# Side-chain variants of a minibinder for sulfurtransferase TusA

The target was the sulfurtransferase TusA from Alphaproteobacteria.

Target sequence: MTKKILLDVKGLRCPIPVLRAEKIVKKLKTGDTLEVLTTDPKSIQDFKAFCKVANCLFQSFKKTKGVFTILICKGI

Starting binder sequence: GSAEEEAEDGAAIDFFVNNPEPSLAEMTRMGRIMLMAYINIARAAGIPSRATRRRIRFYRRLMRRLRRMRRAQQ

All structures and binding outcomes here are computed predictions, with no experimental measurements behind them.

## Helix 3 and helix 1

In round 1, the binder mutation p.Arg54Tyr was predicted to be severely damaging. Arg54, in helix 3, had sat near the target's Lys42, so removing its positive charge might have eased a repulsion. Yet the variant could not be placed on the target with confidence, and the original contact did not explain why. The starting design was kept.

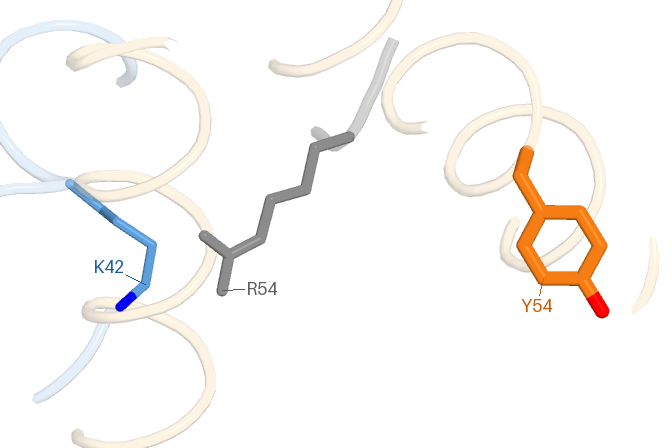
The p.Arg54Tyr variant laid onto the earlier pose near target Lys42, with the old side chain gray, the new one orange and the target residue blue. Throughout, dashed lines are the polar contacts of just the one model drawn; a bond that most other predictions lack is treated as absent in the text.

Round 2 combined p.Phe16Trp with p.Tyr59Glu and gave a large predicted loss. Phe16 in helix 1 had rested against target Arg13, Cys14, Pro15 and Ile16, while Tyr59 in helix 3 had touched Pro15 and hydrogen-bonded to target Asp46. No reliable complex emerged for the variant. Tryptophan may have been too bulky, or glutamate repelled by Asp46, but the two effects could not be separated.

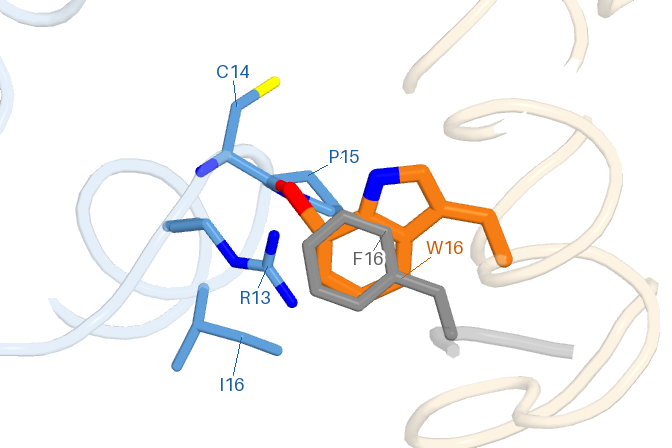
The p.Phe16Trp mutation beside target Arg13, Cys14, Pro15 and Ile16.

## The edges of the interface

The pair in round 3, p.Ala12Gln and p.Pro22Met, was predicted to be damaging. In helix 1, Ala12 had only grazed target Arg13, whereas glutamine lay against target Lys42. In the following loop, methionine kept proline's contact with target Leu19 and added Ile16. However, binder Phe16 lost its packing against Arg13 and Cys14, and binder Met34 parted from target Val18. The longer side chains may have won their contacts by disturbing the fit elsewhere.

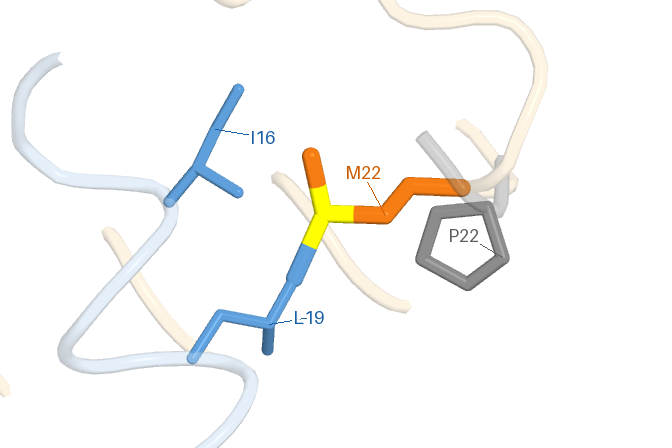
The p.Pro22Met mutation with target Ile16 and Leu19.

Round 4 introduced p.Ile41Tyr in helix 2, for a predicted loss. Isoleucine had spanned the target's Ala49 and Lys52, but tyrosine retained only Lys52. A branched aliphatic side chain probably fitted against the small alanine more closely than a long, flat ring could.

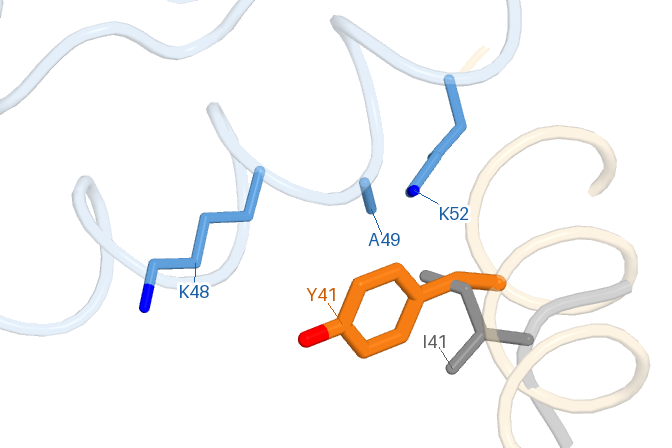
The p.Ile41Tyr mutation with target Lys48, Ala49 and Lys52.

## Around target Asp46 and Pro15

In round 5, p.Tyr59Asn was predicted to be highly damaging, and the starting design remained the best so far. Tyrosine had served two target residues, packing against Pro15 and hydrogen-bonding to Asp46. Asparagine made no lasting contact with either. Although it can donate hydrogen bonds, it was presumably too short to reach, and it had no ring to cover the proline.

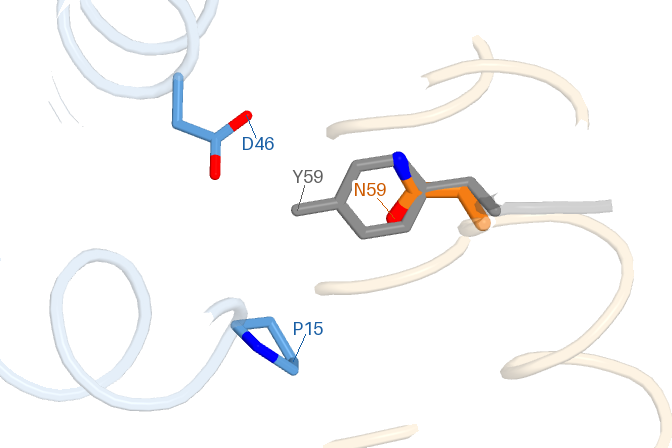
The p.Tyr59Asn mutation with target Pro15 and Asp46.

Round 6 made p.Tyr38His in helix 2, which was predicted to be advantageous. Histidine preserved the packing against target Gln45 and Ala49 and a hydrogen bond to Asp46. It gave up tyrosine's packing against Asp46 and its bonds to the backbone of Gln45 and Asp46. Elsewhere, binder Met27, Ile33 and Arg54 gained contacts with target Pro15, Val53 and Lys42, respectively, while binder Ala37 lost Val53. A smaller polar side chain may have let the surrounding surfaces settle together, even with fewer hydrogen bonds of its own. This variant became the best design so far.

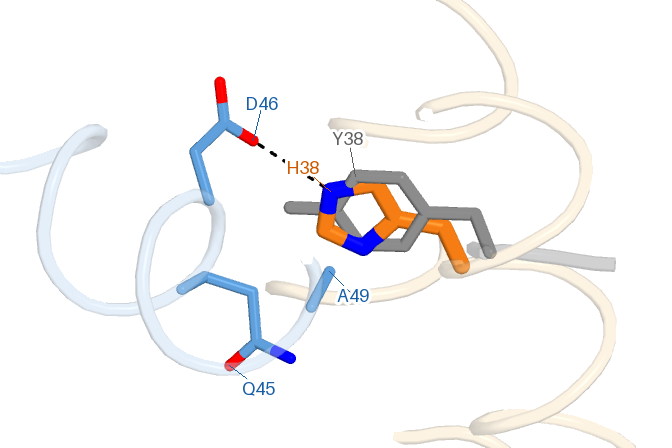
The p.Tyr38His mutation with target Gln45, Asp46 and Ala49.

With p.Phe58Ile in helix 3, round 7 produced a large predicted loss. Phe58 had only brushed target Cys14 and Pro15, and isoleucine made no steady contact. Binder Phe16 also came away from Arg13 and Cys14, and binder Met27 from Pro15. The ring may therefore have supported neighboring side chains around this target loop, mattering more than its own light contacts suggested.

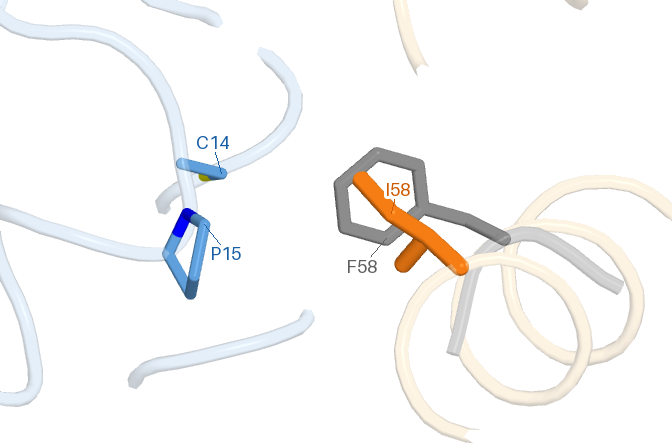
The p.Phe58Ile mutation with target Cys14 and Pro15.

In round 8, p.His38Asn was predicted to be tolerated, with essentially no change. Asparagine exchanged histidine's packing and its bond to target Asp46 for a hydrogen bond to target Gln45. The position seemed to accept compact polar side chains with either partner. His38 was retained.

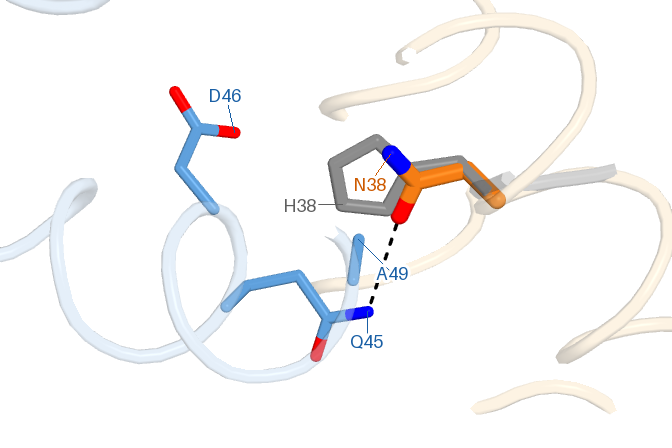
The p.His38Asn mutation with target Gln45, Asp46 and Ala49.

## The target loop at Arg13

Round 9 brought p.Gly10Glu and p.Phe15Gln together in helix 1, for a predicted gain. Phe15 had scarcely reached target Arg13. Glutamine hydrogen-bonded to that residue's backbone and packed against both Arg13 and target Ile16. Loops often leave backbone groups free to pair with such an amide. Binder Phe58 also settled onto Pro15, although Met27 left it and Phe16 lost its packing against Arg13 and Cys14.

Binder position 10 made no steady target contact before or after, but replacing glycine may have stabilized the helix. Neither mutation was tested alone, so neither could take the credit. Both joined His38 in the best design so far.

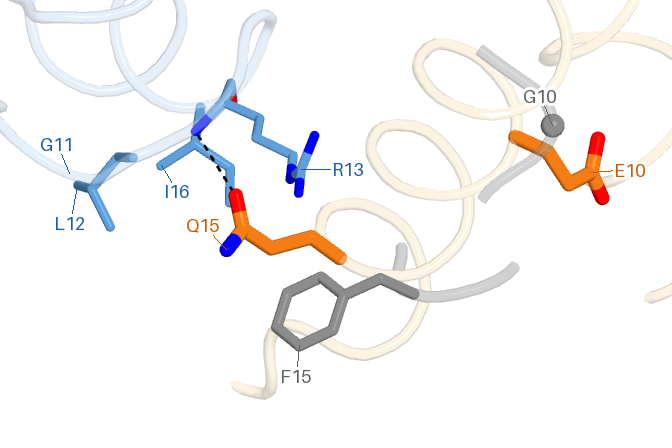
The p.Phe15Gln and p.Gly10Glu mutations with target Gly11, Leu12, Arg13 and Ile16.

In round 10, p.Gln15His with p.His38Leu was predicted to be damaging. His15 lost the backbone hydrogen bond and merely skimmed target Arg13. Leu38 kept target Ala49, but lost Gln45 and could not hydrogen-bond to Asp46. Binder Phe16 regained Arg13 and Cys14, apparently without making up the difference. Each mutation removed a polar interaction, and either or both could have been responsible.

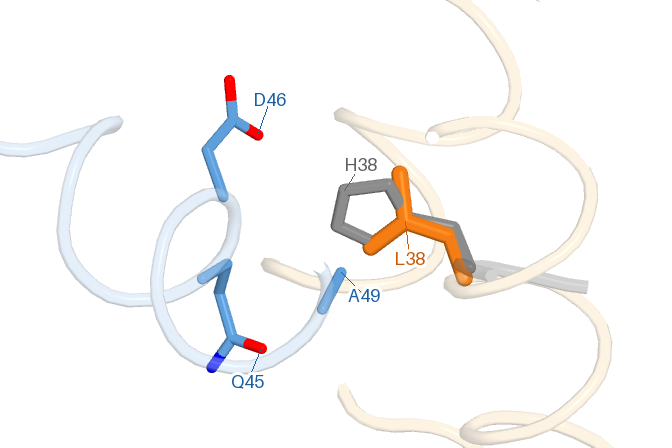
The p.His38Leu mutation with target Gln45, Asp46 and Ala49.

## Helix 2 and the salt bridges

Round 11 paired p.Arg29Lys with p.Leu62Ala, and the predicted loss was large. Arg29 in helix 2 had formed a salt bridge with target Glu22, which the shorter lysine failed to maintain despite its equal charge. Neither leucine nor alanine at position 62 made steady target contact, so any effect there was probably indirect, perhaps through the packing of helix 3. Binder Gln15 also lost its backbone bond to Arg13. Neither mutation could be blamed individually.

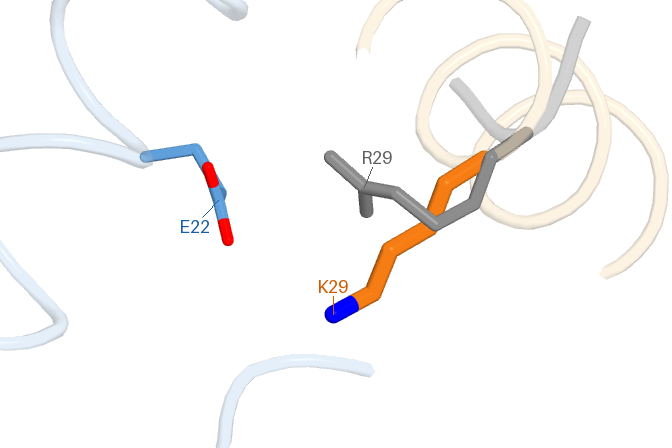
The p.Arg29Lys mutation with target Glu22.

The mutation in round 12, p.Ala37Lys, was predicted to be severely damaging. Binder Ala37 had lain against target Ala49, where two small side chains allow helices to approach closely. The variant had no dependable binding pose, plausibly because this space could not hold a long, charged residue.

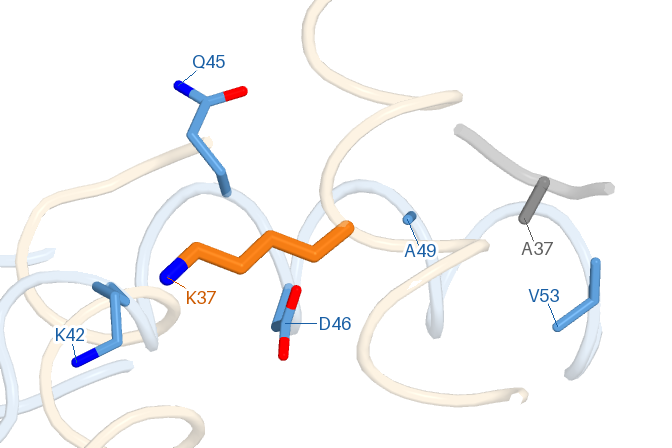
The p.Ala37Lys variant laid onto the earlier pose, with target Lys42, Gln45, Asp46, Ala49 and Val53.

Round 13 tested p.Glu8Gln in helix 1, with a neutral predicted outcome. Glutamate had formed a salt bridge with target Lys42 but also lain near the negative target Asp40. Glutamine made only glancing contact with Arg13 and Lys42. Losing an attraction and a repulsion together may have left the balance unchanged, and Glu8 stayed.

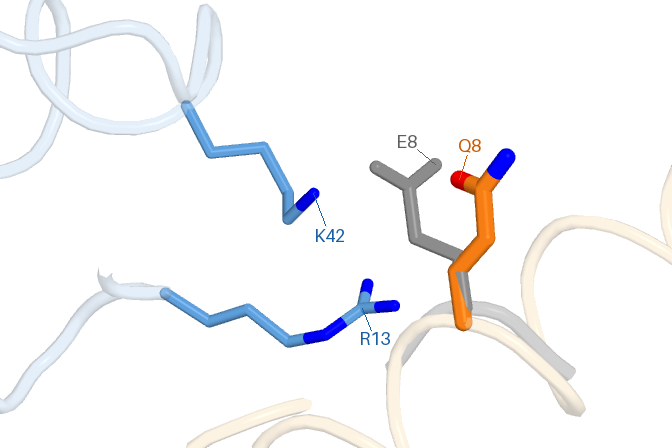
The p.Glu8Gln mutation with target Arg13 and Lys42.

## Nonpolar surfaces at target Val53 and Pro15

In round 14, p.Ile33Gly and p.Phe58Leu gave a predicted loss. Ile33 had packed against target Val53, which glycine hardly reached, and Leu58 lost phenylalanine's contact with target Pro15. Binder Met30 shifted from target Glu22 toward Pro15. Both mutations reduced nonpolar packing, and glycine may also have loosened helix 2, but their shares of the loss were unresolved.

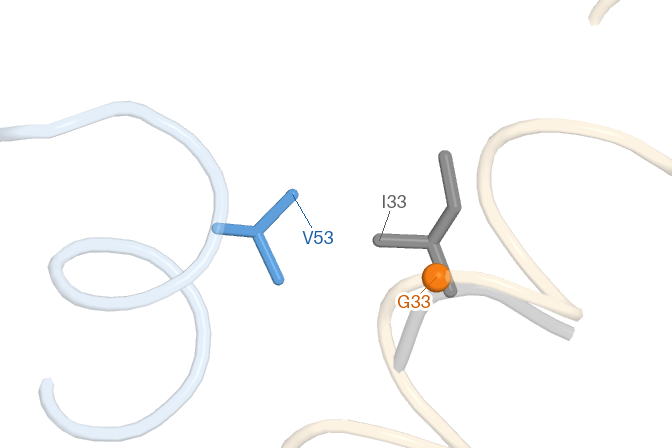
The p.Ile33Gly mutation with target Val53.

Round 15 combined p.Ala51Ser and p.Phe58Ile in helix 3 and was predicted to be highly damaging. Ala51 had touched target Gln45 and Phe58 had covered Pro15, but the variant's placement was too uncertain to assign contacts. Isoleucine alone had caused a large predicted loss in round 7, making it the likelier cause, while the effect of serine remained unknown.

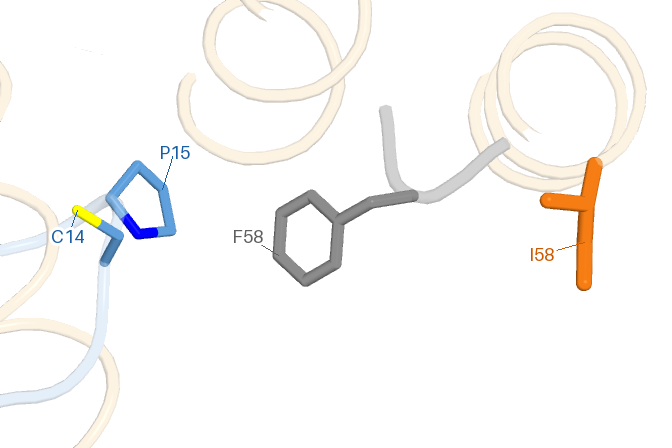
The p.Phe58Ile mutation laid onto the earlier pose, with target Cys14 and Pro15.

In round 16, p.Leu62Phe led to a large predicted loss. Unlike leucine, phenylalanine reached target Pro15. Binder Phe58, however, lost that same contact, and Gln15 lost both its backbone bond to target Arg13 and its packing against Ile16. The added ring appeared to compete for a surface that was already occupied.

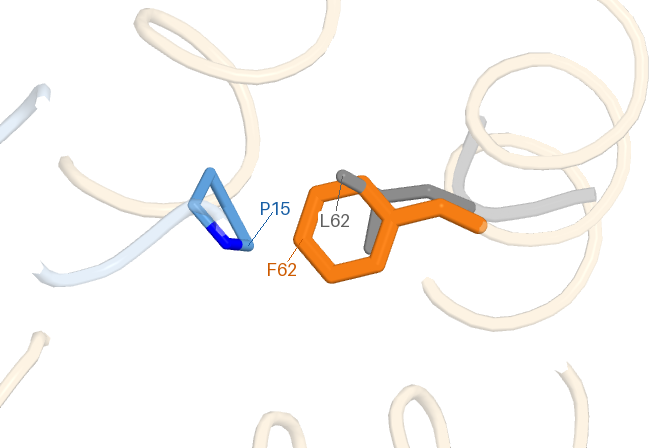
The p.Leu62Phe mutation with target Pro15.

## The whole interface

The best design overall came from round 9 and carried p.Gly10Glu, p.Phe15Gln and p.Tyr38His. It represented a large predicted gain over the start, and its interface was modelled with confidence.

Final binder sequence: GSAEEEAEDEAAIDQFVNNPEPSLAEMTRMGRIMLMAHINIARAAGIPSRATRRRIRFYRRLMRRLRRMRRAQQ

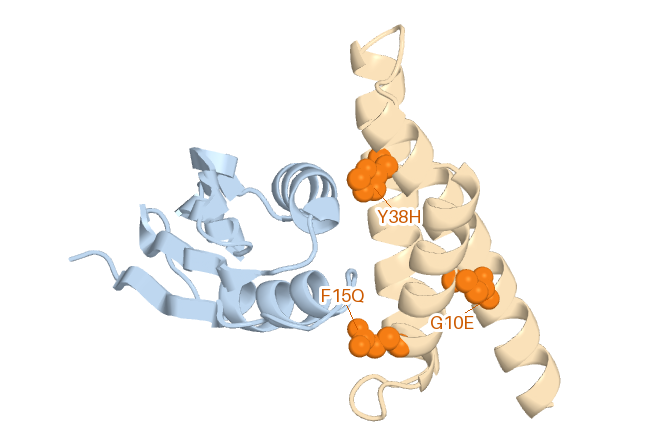
The final complex, with the target pale blue, the binder pale orange and the side chains changed by p.Gly10Glu, p.Phe15Gln and p.Tyr38His as orange spheres.

Along the target stretch from Arg13 to Ile16, the predictions favored a hydrogen-bonding glutamine at binder position 15, together with Glu10, and the rings of Phe16, Phe58 and Tyr59 around Pro15. Target Asp46 was met by binder Tyr59, Arg55 and His38, with a compact polar residue, histidine or asparagine, preferred at position 38. Against target Ala49 and Val53, the preferred binder surface was a small Ala37 flanked by the aliphatic Ile33 and Ile41. The favored designs also kept arginine at positions 29 and 54, whereas the charge at position 8 was dispensable.

The predictions argued against shortening the aromatic residues at binder positions 58 and 59, placing a long charged side chain at 37, or adding aromatic rings at 41, 54 or 62.